Client: My target is a PKD domain-containing protein from Methanococcoides vulcani: YTVNLTVSNGNGTDTQIKTNYITVIESVMPVADFTANVTEGIAPLTVAFTDNSTDAISWAWDIDDNGTVDYTTQNPVHTYTIPGLYTVNLTVSNGNGTDTKTITDYITVIEPVMPVADFTANVTEGIAPLTVA

My starting antibody Fv is: VH: EVQLQESGPSLVKPSQTLSLTCSVTGDSVSSGRWSWIRKFPGNKLEYMGYIDHDGDTYYHPSLKSRISITRDTSKNQHYLQLSSVTTEDTATYYCANTKRGYWGEGTLVTVSA VL: DIVLTQSPATLSVTPGDSVSLSCRASQSVDVKLHWYQQKSHESPRLLIKYVSQLQSGIPSRFSGSGSGTDFTLSINSVETEDFGMYFCQQTKSLPYTFGGGTKLEIK

Computed backbone of the complex, before any changes:
């Protein structure tokens, strides 16, 4: 990381300051990883994503693989309103680089099932037992 | 277009290990969920298990001591191994991605002395 | 394990008849019930996902209904190409399970 040199005057010198911390910079690459609290349900589906990345200091979530970053918070919550299969990307970064994890077809959003109309209830007063509600 | 093709022996002797390969084209086995399903004589279907995007597996409880599902992402293949087979393991074996509705053609494996 | 019971085991019909195939689950599978067709010497073909979602390329004479534990596959005006086996499958709980099948055959 950045060398911080503080020079104290007087009659002394300080040649020892910089050797200890310059060599500590390790090329620790971040590793992207994540989970979701649910991966399948009827629209609208609210999903809470949990970051499980290591050595990350920033996050970029593309929750539908459209190439647009949708969230930059660590643990976003997203609601899917359109049925489909969604691929989710998480790109994480630190000072040494980036890493991306992609999970194909991770979130399944199901189209709501159309209720079957009960024609008996609509036509007959007094009512079939199925449609007392 | 995604295509799945099973390959392996059609005849296996009891107590041996059944080994099958699923070759996938048009999609990557390193992402998504890839399954094995078998159909017994008499039309009973059994979901055997899967391997997912992390390489984690699920196995049907009745098979757990004998089954292994693995993959080779460089060959874009996934594999079924079923050890200690008996004649009751005679079935047509399918590889599949059931979320997408992709099925292989199936391969009949007969277990016979 | 969730058991799926299909009835009837065999259904003999003349082309042009309309039919209904039943699938009953031993416990609720919500909407996670799917229908497959399998003709002789072919792999299973997904017809309907999630009770009623007709898959691309599947003729509109096929439809699905039901919820919870009782599900129906309907074929309006059976065609000769429809003869074969029909299976329901649940994906609510692992292990995923299939019904025992209904054989649709020509009378």

Where does it sit?

Consultant: Across several strands and their adjoining loops. Numbering each chain sequentially, the heavy-chain loops meet target Leu85 and the stretch from Lys101 to Tyr106. The light-chain loops meet target Glu40, Ile42 and the stretch from Thr108 to Val113. All structures and binding changes here are computed, not measured.

Client: Should I expect heavy-chain Gly32→His with light-chain Lys32→Asp to leave binding intact, or change it?

Consultant: Change it, for the worse, the model predicts. Histidine rests against target Thr104, which glycine only grazes. But where lysine lay against target Glu40, aspartate brings a like charge. Heavy-chain Ser31 also loses its hydrogen bond to target Thr104, and heavy-chain Asp54 its salt bridge to target Lys101. Either replacement could be responsible.

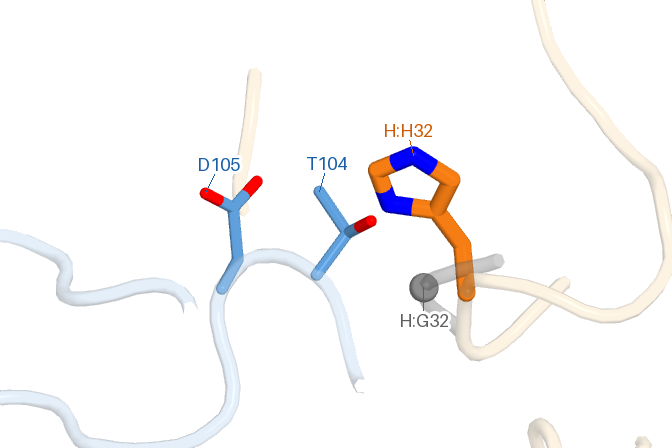
Heavy-chain Gly32→His near target Thr104 and Asp105, with the old side chain gray, the new one orange and target residues blue. Only one of the repeated predictions is pictured each time, with dashes for its possible hydrogen bonds; the discussion ignores those that don't recur across predictions.

Client: Does light-chain Gln53→Asp retain, exceed or fall short of the running best's binding?

Consultant: It is predicted to fall far short. Glutamine, in CDR-L2, lies against target Glu111. The variant has no reliable placement, so repulsion between the two carboxylates is only an inference.

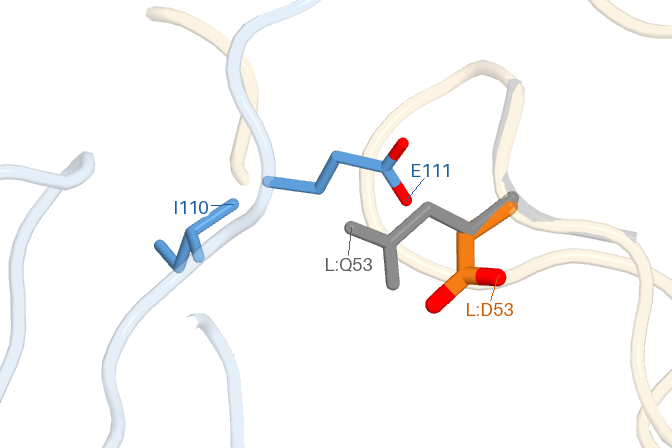
Light-chain Gln53→Asp, overlaid on the earlier pose, near target Ile110 and Glu111.

Client: Is the binder improved by heavy-chain Asp54→Glu with light-chain Lys32→Asp?

Consultant: It appears not; predicted binding worsens sharply. The original residues meet target Lys101 and Glu40 respectively, and the variant cannot be placed with confidence. A longer acid might fit the Lys101 salt bridge poorly, and aspartate might repel Glu40, but this step cannot separate them.

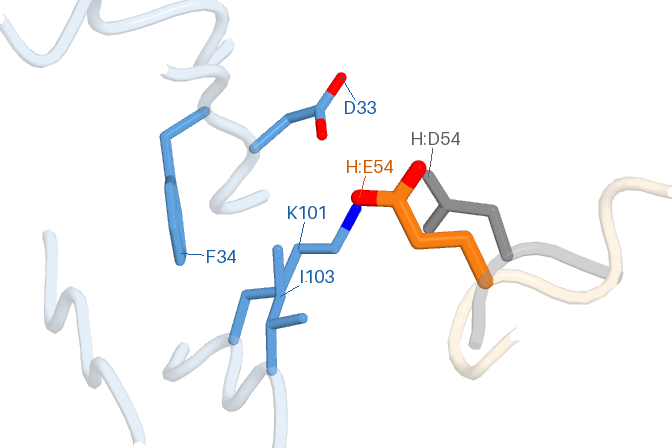
Heavy-chain Asp54→Glu, overlaid on the earlier pose, near target Asp33, Lys101 and Ile103.

Client: Is complex formation favoured or disfavoured by light-chain Lys32→Gly alone?

Consultant: Disfavoured, in the model. The contact with target Glu40 disappears and nothing replaces it, suggesting that a long, positive side chain is useful beside this acid.

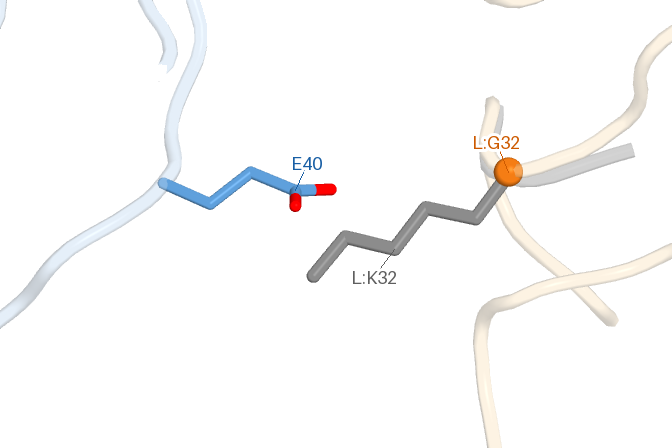
Light-chain Lys32→Gly near target Glu40.

Client: Would light-chain Tyr50→Gln with Val51→Ile be preferred over the running best?

Consultant: No, the starting design is expected to bind far better. Its tyrosine hydrogen-bonds to target Glu40 and covers Thr108 and Ile110, while its valine touches target Val113. The variant finds no convincing pose. Losing the broad ring is a plausible cause, though the bulkier isoleucine may contribute.

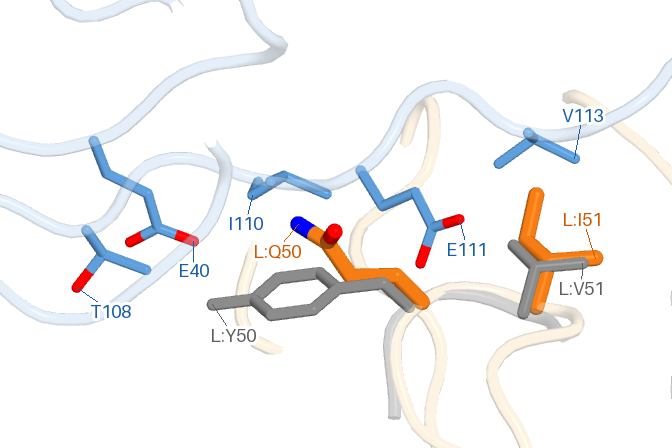
Light-chain Tyr50→Gln and Val51→Ile, overlaid on the earlier pose, near target Glu40, Thr108, Ile110 and Val113.

Client: Does light-chain Gln53→Tyr gain or lose affinity?

Consultant: It loses a great deal of predicted affinity. No dependable pose shows what replaces glutamine's contact with target Glu111. Taken with the aspartate result, this suggests the position accepts neither negative charge nor a large ring.

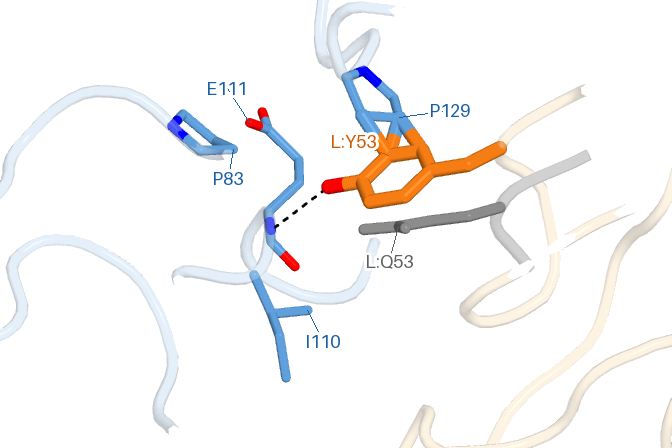
Light-chain Gln53→Tyr near target Pro83, Ile110, Glu111 and Pro129.

Client: Should I expect heavy-chain Ser31→Thr with light-chain Ser52→Gln to change binding?

Consultant: Yes, for the better, by prediction. Threonine keeps serine's hydrogen bond to target Thr104, adds a backbone-to-backbone one, and leans on target Thr102, perhaps through its extra methyl. The light-chain serine hardly reaches target Val113, whereas the longer glutamine rests against it and hydrogen-bonds to the backbone of target Pro112. Neither earns the credit alone, and both enter the running best.

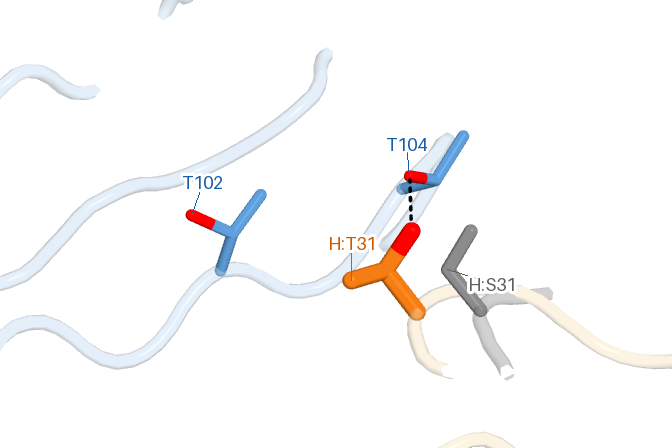
Heavy-chain Ser31→Thr near target Thr102 and Thr104.

Client: Does adding heavy-chain Gly32→Ala retain, exceed or fall short of that binding?

Consultant: It exceeds it in the model, and is carried forward. Alanine settles against target Thr104, where glycine makes scant contact, so its methyl probably fills a small gap. Elsewhere, light-chain Gln53 gains a hydrogen bond to the backbone of target Glu111, and heavy-chain Asp54 no longer sits near the like charge of target Asp33.

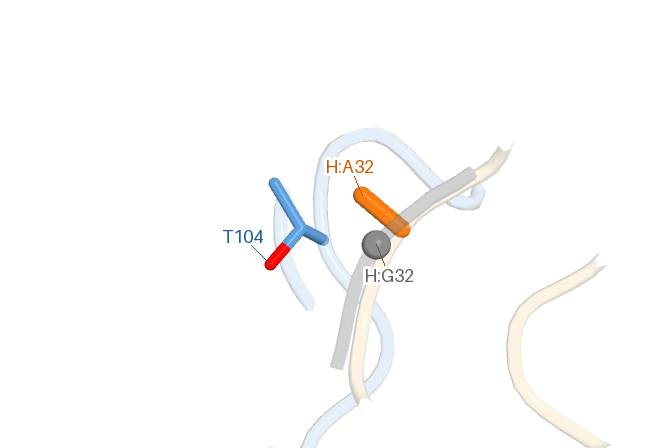
Heavy-chain Gly32→Ala near target Thr104.

Client: Is the binder improved by heavy-chain Thr31→Ser with Lys99→Tyr?

Consultant: It appears not; computed binding is far worse. Serine keeps the backbone pairing with target Thr104 but loses the other hydrogen bond there, and trades packing on target Thr102 for a bond to its backbone. In CDR-H3, tyrosine merely touches target Asp105, whose backbone the lysine hydrogen-bonded. The packing of heavy-chain Ala32 and the new bond from light-chain Gln53 vanish too. The blame cannot be divided.

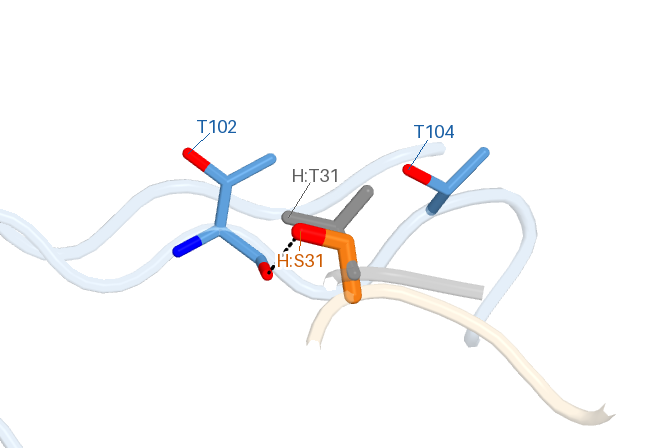
Heavy-chain Thr31→Ser near target Thr102 and Thr104.

Client: Is complex formation favoured or disfavoured by light-chain Asp30→Gly with Lys92→Asn?

Consultant: Neither; it is predicted to be about the same. Neither position steadily touches the target, before or after. Heavy-chain His53 gains contact with target Tyr106 while light-chain Val31 loses target Val113, which may balance out. The pair is not kept.

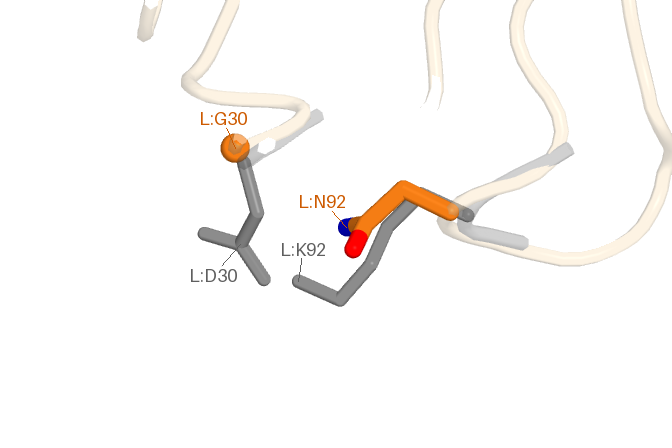
Light-chain Asp30→Gly and Lys92→Asn, with no target residue close enough to draw.

Client: Would light-chain Ser93→Glu be preferred over the running best?

Consultant: No; neither is expected to bind appreciably better. Both residues lack a lasting target contact, so the added charge probably has little to act on. Serine stays.

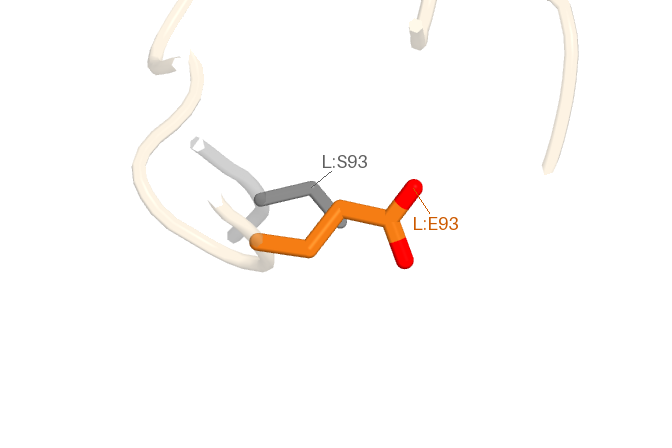
Light-chain Ser93→Glu, with no target residue near enough to show.

Client: Does light-chain Tyr50→Arg gain or lose affinity?

Consultant: It loses modelled affinity, by a wide margin. Arginine still touches target Ile110 but gives up tyrosine's contacts with Glu40 and Thr108. The pose shifts, light-chain Gln52 loses its bond to target Pro112, and light-chain Gln53 lets go of target Glu111. A positive charge might seem suited to Glu40, but the flat ring and its hydroxyl apparently matter more.

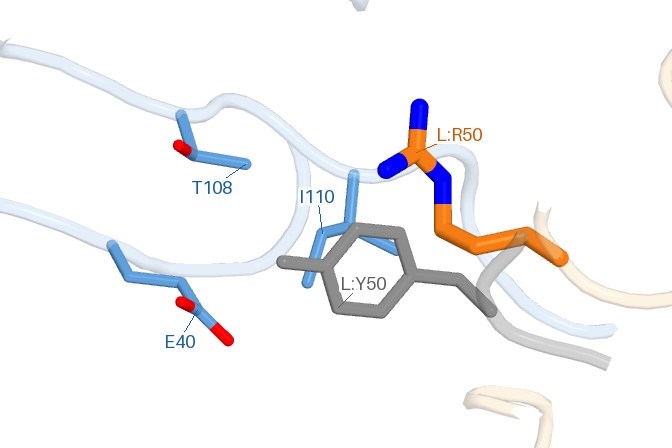
Light-chain Tyr50→Arg near target Glu40, Thr108 and Ile110.

Client: Should I expect heavy-chain Asp27→Gly with Arg100→Glu to leave binding intact, or change it?

Consultant: Leave it roughly intact, the model says. Glycine loses only a glancing contact with target Thr104. Glutamate lies against target Leu85 and Asp105 as arginine does, but turns the Asp105 salt bridge into a meeting of like charges. Heavy-chain Asp54 also nears target Asp33 again. The contacts do not explain why this costs so little. The running best is unchanged.

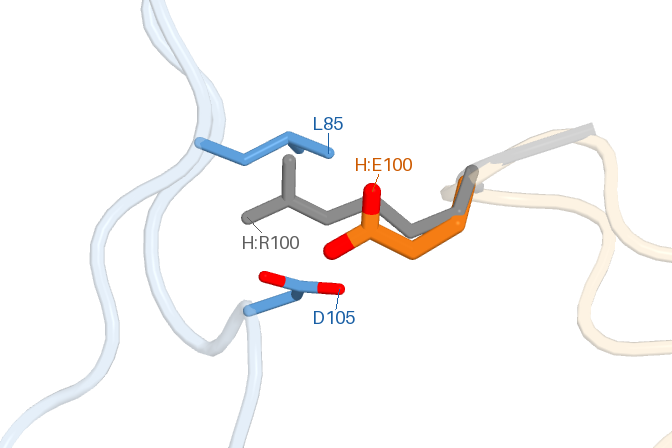
Heavy-chain Arg100→Glu near target Leu85 and Asp105.

Client: Does heavy-chain His53→Tyr retain, exceed or fall short of the running best's binding?

Consultant: It falls short in the prediction. Histidine, in CDR-H2, touches target Ile103, and tyrosine reaches Lys101 and Tyr106 as well. The contacts offer no clear cause; touching more of the target need not help.

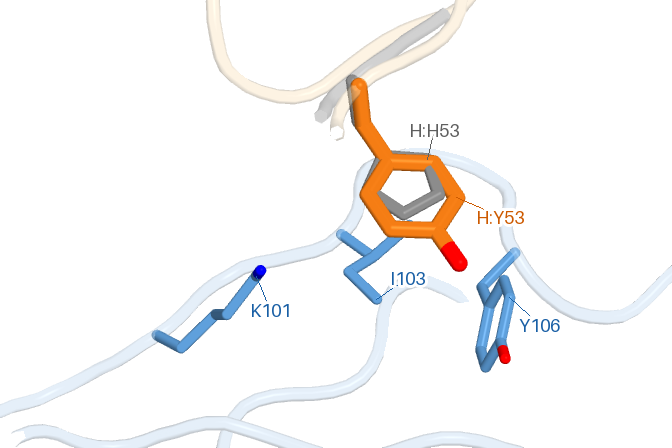
Heavy-chain His53→Tyr near target Lys101, Ile103 and Tyr106.

Client: Is the binder improved by heavy-chain Arg33→Thr with light-chain Gln53→Thr?

Consultant: It appears so; predicted binding improves, and both are kept. The light-chain glutamine lay against target Glu111 and bonded to its backbone, whereas threonine hydrogen-bonds to its side chain. A compact, neutral donor plausibly suits that acid better than aspartate or tyrosine. Heavy-chain position 33 has no steady target contact either way, but could act indirectly. The gain comes although heavy-chain Asp54 moves close to target Asp33.

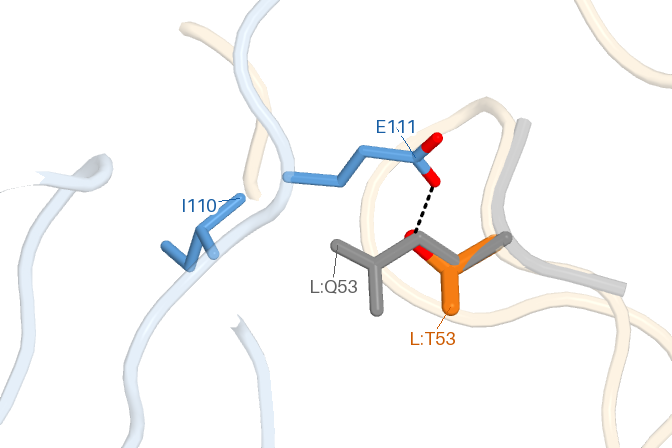
Light-chain Gln53→Thr near target Ile110 and Glu111.

Client: Which design is best overall?

Consultant: The one carrying heavy-chain Ser31→Thr, Gly32→Ala and Arg33→Thr, with light-chain Ser52→Gln and Gln53→Thr: VH: EVQLQESGPSLVKPSQTLSLTCSVTGDSVSTATWSWIRKFPGNKLEYMGYIDHDGDTYYHPSLKSRISITRDTSKNQHYLQLSSVTTEDTATYYCANTKRGYWGEGTLVTVSA VL: DIVLTQSPATLSVTPGDSVSLSCRASQSVDVKLHWYQQKSHESPRLLIKYVQTLQSGIPSRFSGSGSGTDFTLSINSVETEDFGMYFCQQTKSLPYTFGGGTKLEIK

It is predicted to bind far better than the start, with a confidently modelled interface.

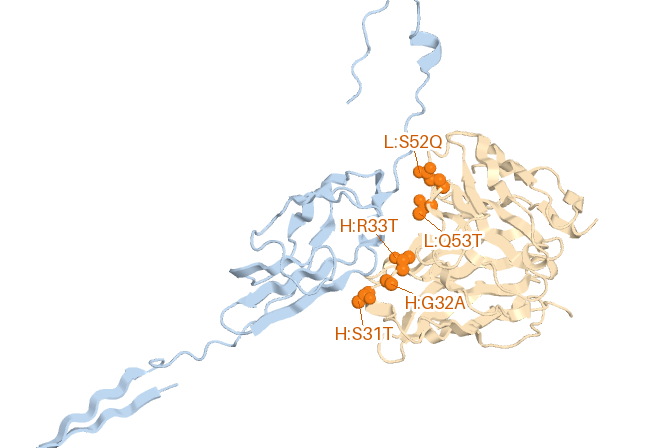
The whole final complex, with the target pale blue, the binder pale orange and side chains that differ from the start as orange spheres.

Client: So what does this target want from a binder?

Consultant: Around target Thr102 and Thr104, the predictions favour small, close-fitting residues: heavy-chain Thr31 and Ala32, the alanine being the only gain shown in isolation. Alongside, the best design keeps heavy-chain His53 on target Ile103, heavy-chain Asp54 paired with target Lys101, and heavy-chain Lys99 bonded to the backbone of target Asp105. Heavy-chain Arg100 covers target Leu85 and Asp105, though its charge seems negotiable.

Around target Glu40, they favour light-chain Tyr50, whose ring also covers target Thr108 and Ile110, and positive light-chain Lys32, which ends up in a salt bridge. Light-chain Val31 supplies hydrophobic contact with target Ile42 and Ile110. Target Glu111 and Pro112 suit neutral hydrogen-bond donors, here light-chain Gln52 and Thr53.

The predictions argue against light-chain Gly32, Arg50, Asp53 or Tyr53, and against heavy-chain Tyr53. Light-chain Asp32 and heavy-chain Tyr99 are also suspect, though seen only in paired replacements.